Client: Which surface of the target does this antibody Fv cover? The target is a DUF7344 domain-containing protein from Halegenticoccus.

Target: MAAENSELSGRDEVNDVSELLSNPRRQYVVEALDASDGDSVELAALVDDVRELEAADSGGVTDDRTAVALELHHVHLPKLADIGVATYDADRKRVTPDRTRVADLLRAAKEAYRLLSSDA

Starting design: VH: QVQLVQSGAEVKKPGSSVKVSCKASGGTFKFVYISWVRQAPGQGLEWMGRIYIAKGETNYAQKFQGRVTITADKSTSTAYMELSSLRSEDTAVYYCARALPELISHNGPLEYWGQGTLVTVSS VL: DIQMTQSPSSVSASVGDRVTITCRASQGIANFLAWYQQTPGKAPKLLIYAASSLHSGVPSRFSGSGSGTDFTLTISSLQPEDFATYYCQQYDDDPLTFGPGTKVDIK

Structure prediction before any mutation:
Amino acid sequence: MAAENSELSGRDEVNDVSELLSNPRRQYVVEALDASDGDSVELAALVDDVRELEAADSGGVTDDRTAVALELHHVHLPKLADIGVATYDADRKRVTPDRTRVADLLRAAKEAYRLLSSDA
Amino acid sequence: QVQLVQSGAEVKKPGSSVKVSCKASGGTFKFVYISWVRQAPGQGLEWMGRIYIAKGETNYAQKFQGRVTITADKSTSTAYMELSSLRSEDTAVYYCARALPELISHNGPLEYWGQGTLVTVSS
Amino acid sequence: DIQMTQSPSSVSASVGDRVTITCRASQGIANFLAWYQQTPGKAPKLLIYAASSLHSGVPSRFSGSGSGTDFTLTISSLQPEDFATYYCQQYDDDPLTFGPGTKVDIK
């Protein structure tokens, strides 16, 4: 049993998961990227997907499309690029997800939630 | 409001197959899980499997592996469950249910349920 | 598979009584636990998710508690419409599994 490996691999994941979990909209962006087809995604399509996810979670209430687009463009996509889950071409407004990193981040987020929900 | 409307009751012979439909209306269909749950007369609830609509990904309970196929048609907002090689013990009400979305988990509690479809397997 | 058990299997109670139903998972499931109400001839109805979160439209007399392996559903003052069968269900790991049910009957 190789117990030493968990500490080294967990530190980068903990930082990445903490960044993801700090904002619900950023979590929706990662979920939409995971569900997307093809090599890259237009910002406009991603905005529509995030608004759909937010509406499902909030009983149909969504923010203005322009407001969501601005926040994704200025905040969430740059932060996700910083942690390596996607690249964002801000001039072309296209997002290229790293699908392995996206899937890994979602898996780690579930595990972190389970640990935070356990009191023992 | 979200509604799930299922196809009507069916009477089947042993060894045949049944395909039950579940049409969703109201709300989103893309980013949801649709589960199938059955209930034999006088018995409890048994999860059969689910599909994540966006990716077409399915997960089946081992008991039904090889006999159940869950599919969806996004253009009609309809999910399907097909159970093959039917036996008398497959007599049950079959429900579709939409999971409540959760950000961290792809599974969620079953928020909206169809009305149920009675499938009777007899000679 | 995660086995779910419930206790009691049935209870006879009067309107106004406090009813407590317990549910136990064979392994830790964090708070990934839901409670459903089912009246005869109808589909189950979600009452509680995440062990203690009340679903929209569910009366406040219903409450849930617990985490890990041991969970409780409480009806603080039983009403006529509450006579039904109650199921717990874990959604932590596949296959998703239900408890065997607790029938609440009128005394």
């Amino acid at each position: 049993m190789a117990a030493e490996n968990s500490e080294l691999s967990g530190r980068d994941e903990v930082n990445d998961v903490s960044e993801l979990l700090s904002n619900p909209r950023r979590q929706y962006v990662v979920e939409a990227l995971d569900a997307s087809d093809g090599d890259s995604v237009e910002l406009a399509a991603l905005v529509d997907d995030v608004r759909e996810l937010e509406a499902a979670d909030s009983g149909g209430v969504t923010d203005d499309r322009t407001a969501v687009a601005l926040e994704l463009h200025h905040v969430h996509l740059p932060k996700l690029a910083d942690i390596g889950v996607a690249t964002y071409d801000a001039d072309r407004k296209r997002v290229t997800p790293d699908r392995t990193r996206v899937a890994d981040l979602l898996r780690a987020a579930k595990e972190a939630y389970r640990l935070l929900s356990s009191d023992a | 409001q979200v509604q799930l409307v299922q196809s009507g009751a069916e009477v089947k012979k042993p060894g045949s197959s049944v395909k039950v439909s579940c049409k969703a209306s109201g709300g989103t269909f893309k980013f949801v899980y649709i589960s199938w749950v059955r209930q034999a007369p006088g018995q409890g609830l048994e999860w059969m499997g689910r599909i994540y609509i966006a990716k077409g990904e399915t997960n089946y309970a081992q008991k039904f592996q090889g006999r159940v196929t869950i599919t969806a048609d996004k253009s009609t907002s309809t999910a399907y469950m097909e159970l093959s090689s039917l036996r008398s013990e497959d007599t049950a009400v079959y429900y579709c249910a939409r999971a409540l979305p959760e950000l961290i988990s792809h599974n969620g509690p079953l928020e909206y349920w169809g009305q149920g479809t009675l499938v009777t397997v007899s000679s | 598979d995660i086995q779910m058990t419930q206790s009691p299997s049935s209870v006879s109670a009067s309107v106004g009584d406090r009813v407590t139903i317990t549910c136990r998972a064979s392994q830790g499931i964090a708070n990934f636990l839901a409670w459903y109400q089912q009246t005869p001839g109808k589909a189950p109805k979600l009452l509680i998710y995440a062990a203690s979160s009340l679903h929209s439209g569910v009366p406040s007399r219903f409450s849930g508690s617990g985490s890990g392996t041991d969970f409780t559903l409480t009806i603080s003052s039983l009403q006529p419409e509450d006579f039904a069968t109650y199921y717990c269900q874990q959604y932590d790991d596949d296959p998703l599994t239900f408890g065997p049910g607790t029938k609440v009957d009128i005394k």

Consultant: A helical face, acidic around Asp34, Asp49 and Glu52, and more basic around Lys110, Tyr113 and Arg114. Antibody residues are marked VH or VL, the others belong to the target, and numbering is sequential along each chain. All structures and effects on binding are computed predictions, not measurements.

Client: Round one combines VH F31V, A54N, P101L and I104Q. VH Phe31 rests against Ala35, Asp49, Glu52 and Leu53, and VH Ile104 against Leu21, Ala109, Lys110 and Tyr113; the other two only graze the target. With these mutations, would it be a poorer binder?

Consultant: Yes, far poorer by prediction, with no reliable pose. Losing two hydrophobic anchors is a plausible cause, though no mutation is isolated.

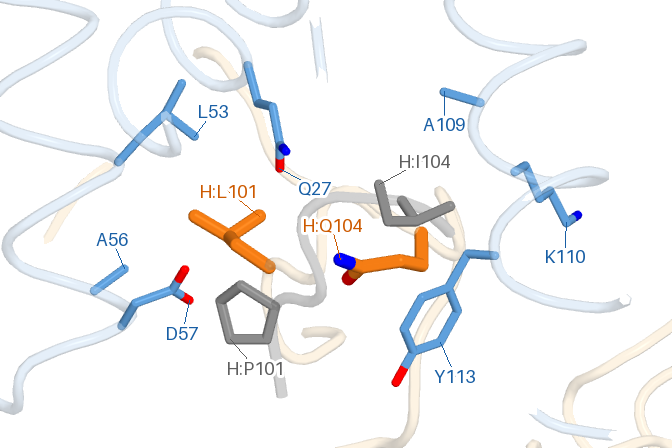
VH I104Q and P101L near target Asp57, Lys110 and Tyr113, with old side chains gray, new ones orange and target residues blue. Each close-up shows one of several predicted models, with close polar atoms joined by dashes; some don't hold up in repeat predictions, and the text doesn't count them.

Client: Round two pairs VH F29R, where phenylalanine brushes Glu52, with VH F31N, removing the ring beside Leu53. Is the effect on affinity positive, negative or null?

Consultant: Strongly negative, as computed. No dependable pose emerges. Asparagine probably cannot replace the ring's packing, and arginine may disturb the loop.

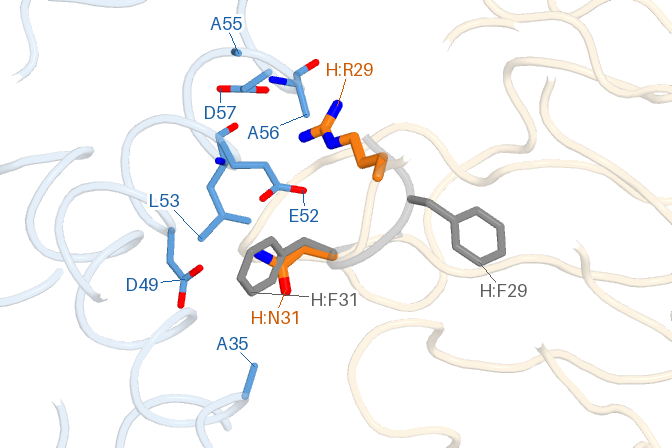
VH F31N and F29R laid onto the earlier pose, near target Asp49, Glu52 and Leu53.

Client: Round three is VL I29Y, where isoleucine grazes Arg114. Is it affinity-enhancing, affinity-reducing or neutral?

Consultant: Neutral, in the prediction. Tyrosine just reaches Ser118. Its neighbors gain contacts with Ser117 while VL Gly28 loses its backbone hydrogen bond to Arg114, perhaps an even trade. The starting design remains the template, our best so far.

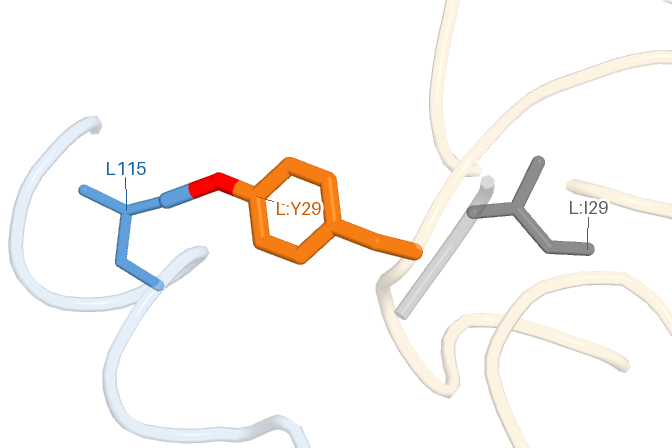
VL I29Y near target Leu115, with the old binder laid onto the new pose.

Client: Round four brings VH Y52I and R98S. The tyrosine hydrogen-bonds to Glu31, and the arginine skims Ala56. Do they make a better binder?

Consultant: No, a worse one is predicted. Neither replacement holds a target contact. Isoleucine cannot supply that hydrogen bond, although the arginine's removal may also matter.

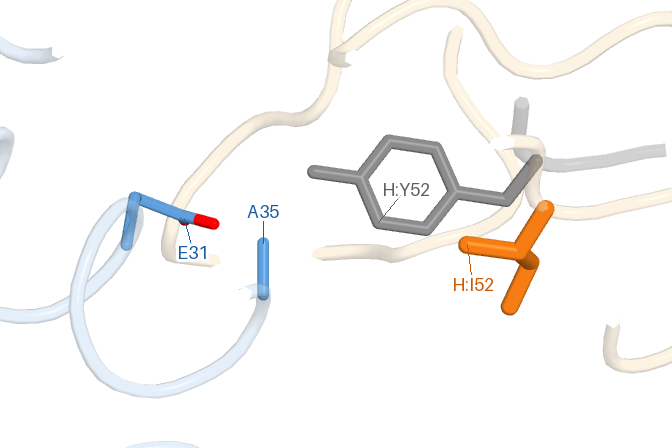
VH Y52I beside target Glu31 and Ala35.

Client: Round five combines VH F31K, R98S and I104V with VL D92L. Besides both anchors and the light Ala56 contact, this alters an aspartate that salt-bridges Arg114 and has a backbone hydrogen bond with Lys110. Is binding weaker?

Consultant: Yes, much weaker as modelled, without a trustworthy pose. Giving up hydrophobic packing and a charge pair together probably costs too much.

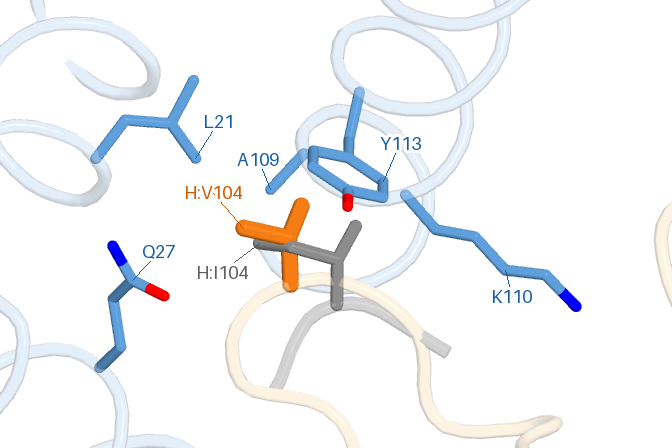
VH I104V among target Leu21, Ala109, Lys110 and Tyr113.

Client: Round six tries VH K30N and I104F. The lysine pairs with Asp49, and the isoleucine lies against Leu21 and the Tyr113 helix. Is this predicted to improve on the template?

Consultant: No, it is a step backward. VH Asn30 exchanges the salt bridge for a backbone hydrogen bond with Glu52, while VH Thr28 loses its bond there. VH Phe104 adds Gln27 and Leu106 but leaves Tyr113. Either lost charge pairing or altered shape could be responsible.

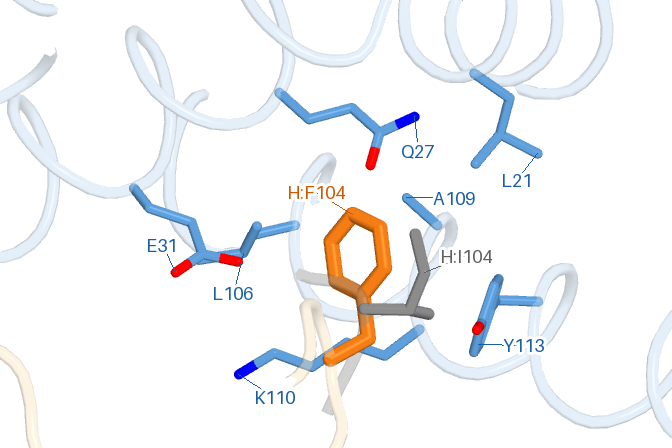
VH I104F among target Gln27, Leu106 and Tyr113.

Client: In round seven, suppose VH L103P replaces the leucine touching Gln27 and Tyr28. Would the binder be poorer?

Consultant: No, the prediction is better, and this becomes the template. Proline has no stable target contact, but VH Ile104 now reaches Gln27, VH Phe31 reaches Ala32, and VH Lys55 settles against Asp34. Restricting the backbone may help seat CDR-H3.

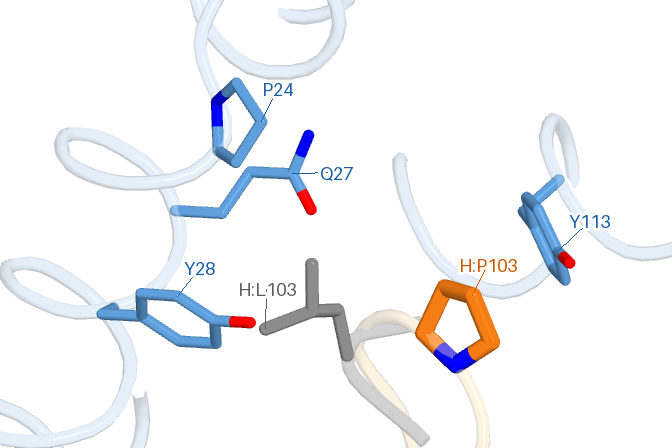
VH L103P near target Gln27, Tyr28 and Tyr113.

Client: Round eight makes VH P103E and I104L, replacing that proline and the isoleucine contacting Leu21, Gln27, Ala109 and Lys110. Positive, negative or null?

Consultant: Negative for predicted affinity. Glutamate finds no lasting partner, and leucine instead meets Glu31, Lys110 and Tyr113. A looser backbone or different side-chain branching may spoil the fit.

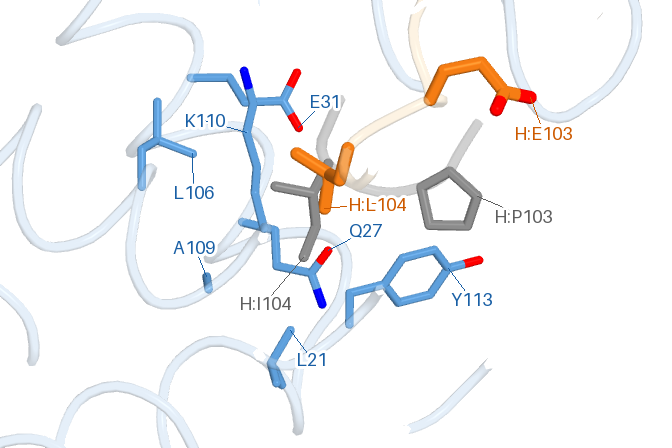
VH I104L and P103E near target Gln27, Glu31 and Tyr113.

Client: Round nine is VH A54I, enlarging an alanine that scarcely meets Ala35. How would you classify it?

Consultant: As affinity-reducing, by computation. Isoleucine does lie against Ala35, but VH Phe31 loses Ala32. The added bulk may nudge that anchor aside, despite contacts gained between VL and Arg114.

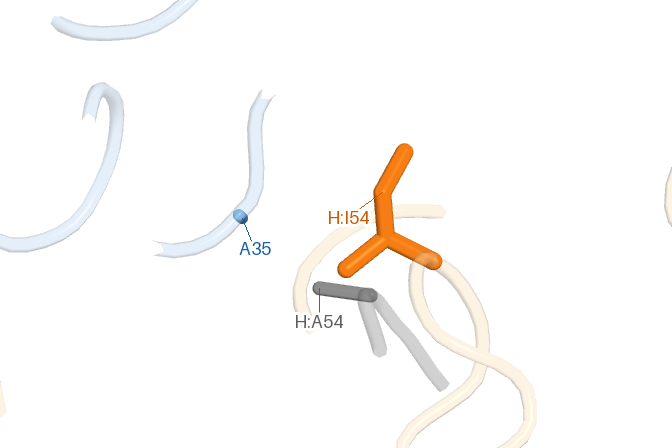
VH A54I beside target Ala35.

Client: Round ten combines VH Y33F, E102R, S105N and H106V. The tyrosine has no consistent contact; the others lightly touch Tyr113, Lys110 and Glu31, respectively. Does this make a better binder?

Consultant: Yes, it is predicted to, and all four enter the template. VH Arg102 hydrogen-bonds to Tyr113, VH Asn105 meets Glu31 and forms a backbone hydrogen bond with Lys110, and VH Val106 leans on Lys110 and Tyr113. VH Phe33 remains without a partner. Fuller engagement of CDR-H3 probably helps, but the credit belongs to the group.

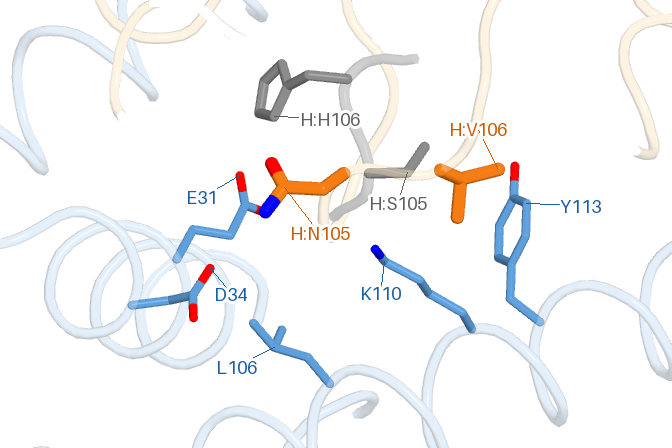
VH H106V and S105N near target Glu31, Lys110 and Tyr113, with the old binder laid onto the new pose.

Client: Round eleven tries VH P103G and I104V. The proline now touches Tyr113; the isoleucine contacts Gln27, Leu106, Ala109 and Lys110, with a backbone hydrogen bond to Glu31. Is the binder weaker?

Consultant: Yes, far weaker in the prediction. Glycine only skims Gln27 and Glu31, while valine gains Tyr113 but loses Leu106, Lys110 and the hydrogen bond. A more flexible loop with a shorter anchor likely fits less snugly.

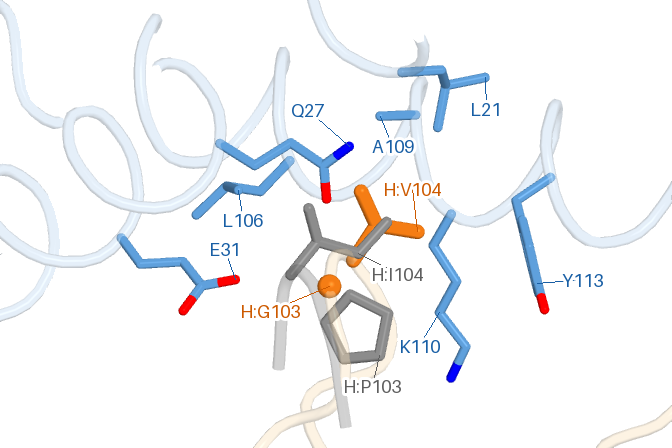
VH I104V and P103G near target Glu31, Leu106 and Lys110.

Client: Round twelve pairs VH L100M, at a leucine without a regular contact, with VL I29L, at the isoleucine grazing Arg114. Is an improvement predicted?

Consultant: Yes, and both join the template. Methionine still lacks a partner and leucine still grazes Arg114, so the contacts do not explain the gain.

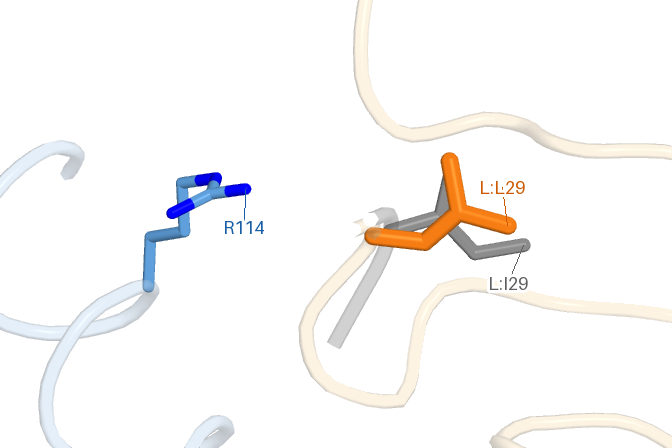
VL I29L beside target Arg114.

Client: Round thirteen brings VH F31L and R102Y. The phenylalanine spans Ala35, Asp49, Glu52 and Leu53, and the arginine bonds to Tyr113. Would binding be poorer?

Consultant: Yes, it is expected to be far poorer. Leucine keeps only Asp49 and Leu53, and tyrosine rests against Tyr113 without the hydrogen bond. Hydrophobicity alone may not suffice at VH position 31, though either mutation could be responsible.

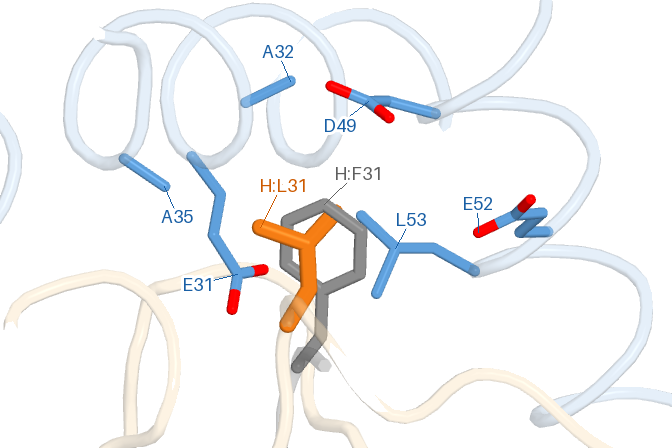
VH F31L among target Ala35, Asp49, Glu52 and Leu53.

Client: Round fourteen is VH I104P, at the isoleucine reaching Gln27, Leu106, Ala109 and Lys110 and bonding to Glu31. What is the effect on affinity?

Consultant: Negative, as modelled. Proline touches only Gln27 and Glu31, and lacks a backbone hydrogen to donate. New salt bridges from VH Arg102 to Glu31 and Asp57 apparently cannot compensate.

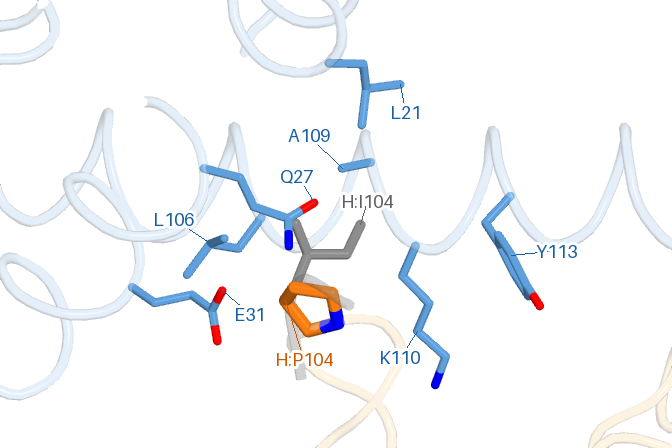
VH I104P near target Gln27, Glu31 and Leu106.

Client: Which design is best overall?

Consultant: The template from round twelve, predicted to bind far better than the start. It carries VH Y33F, L100M, E102R, L103P, S105N and H106V, plus VL I29L.

Final design: VH: QVQLVQSGAEVKKPGSSVKVSCKASGGTFKFVFISWVRQAPGQGLEWMGRIYIAKGETNYAQKFQGRVTITADKSTSTAYMELSSLRSEDTAVYYCARAMPRPINVNGPLEYWGQGTLVTVSS VL: DIQMTQSPSSVSASVGDRVTITCRASQGLANFLAWYQQTPGKAPKLLIYAASSLHSGVPSRFSGSGSGTDFTLTISSLQPEDFATYYCQQYDDDPLTFGPGTKVDIK

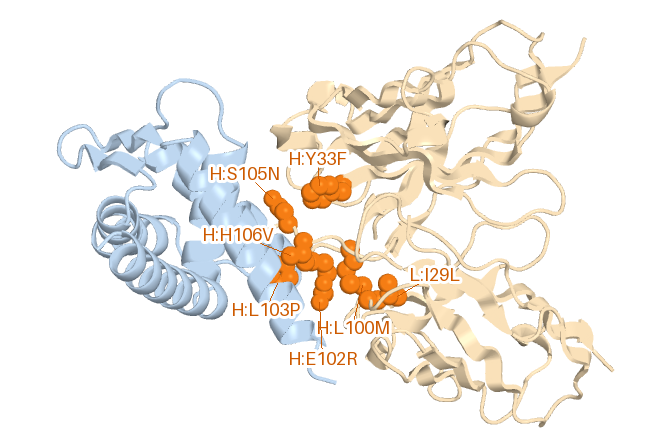
The final complex, with the target pale blue, the binder pale orange and side chains differing from the start as orange spheres.

Client: So what does this target want from a binder?

Consultant: The predictions favor two anchors: aromatic VH Phe31 against Ala35 and Leu53, and branched VH Ile104 against Leu106, Ala109 and Lys110. Complementary charges flank them, with VH Lys30 and VH Lys55 meeting Asp49 and Asp34, and VL Asp92 meeting Arg114. Around Tyr113, they favor hydrogen-bonding VH Arg102, rigid VH Pro103, compact VH Val106 and aromatic VL Phe32.

They argue against added bulk at VH position 54 and against replacing either anchor. Every variant altering an anchor fares worse, although only VH I104P is tested alone.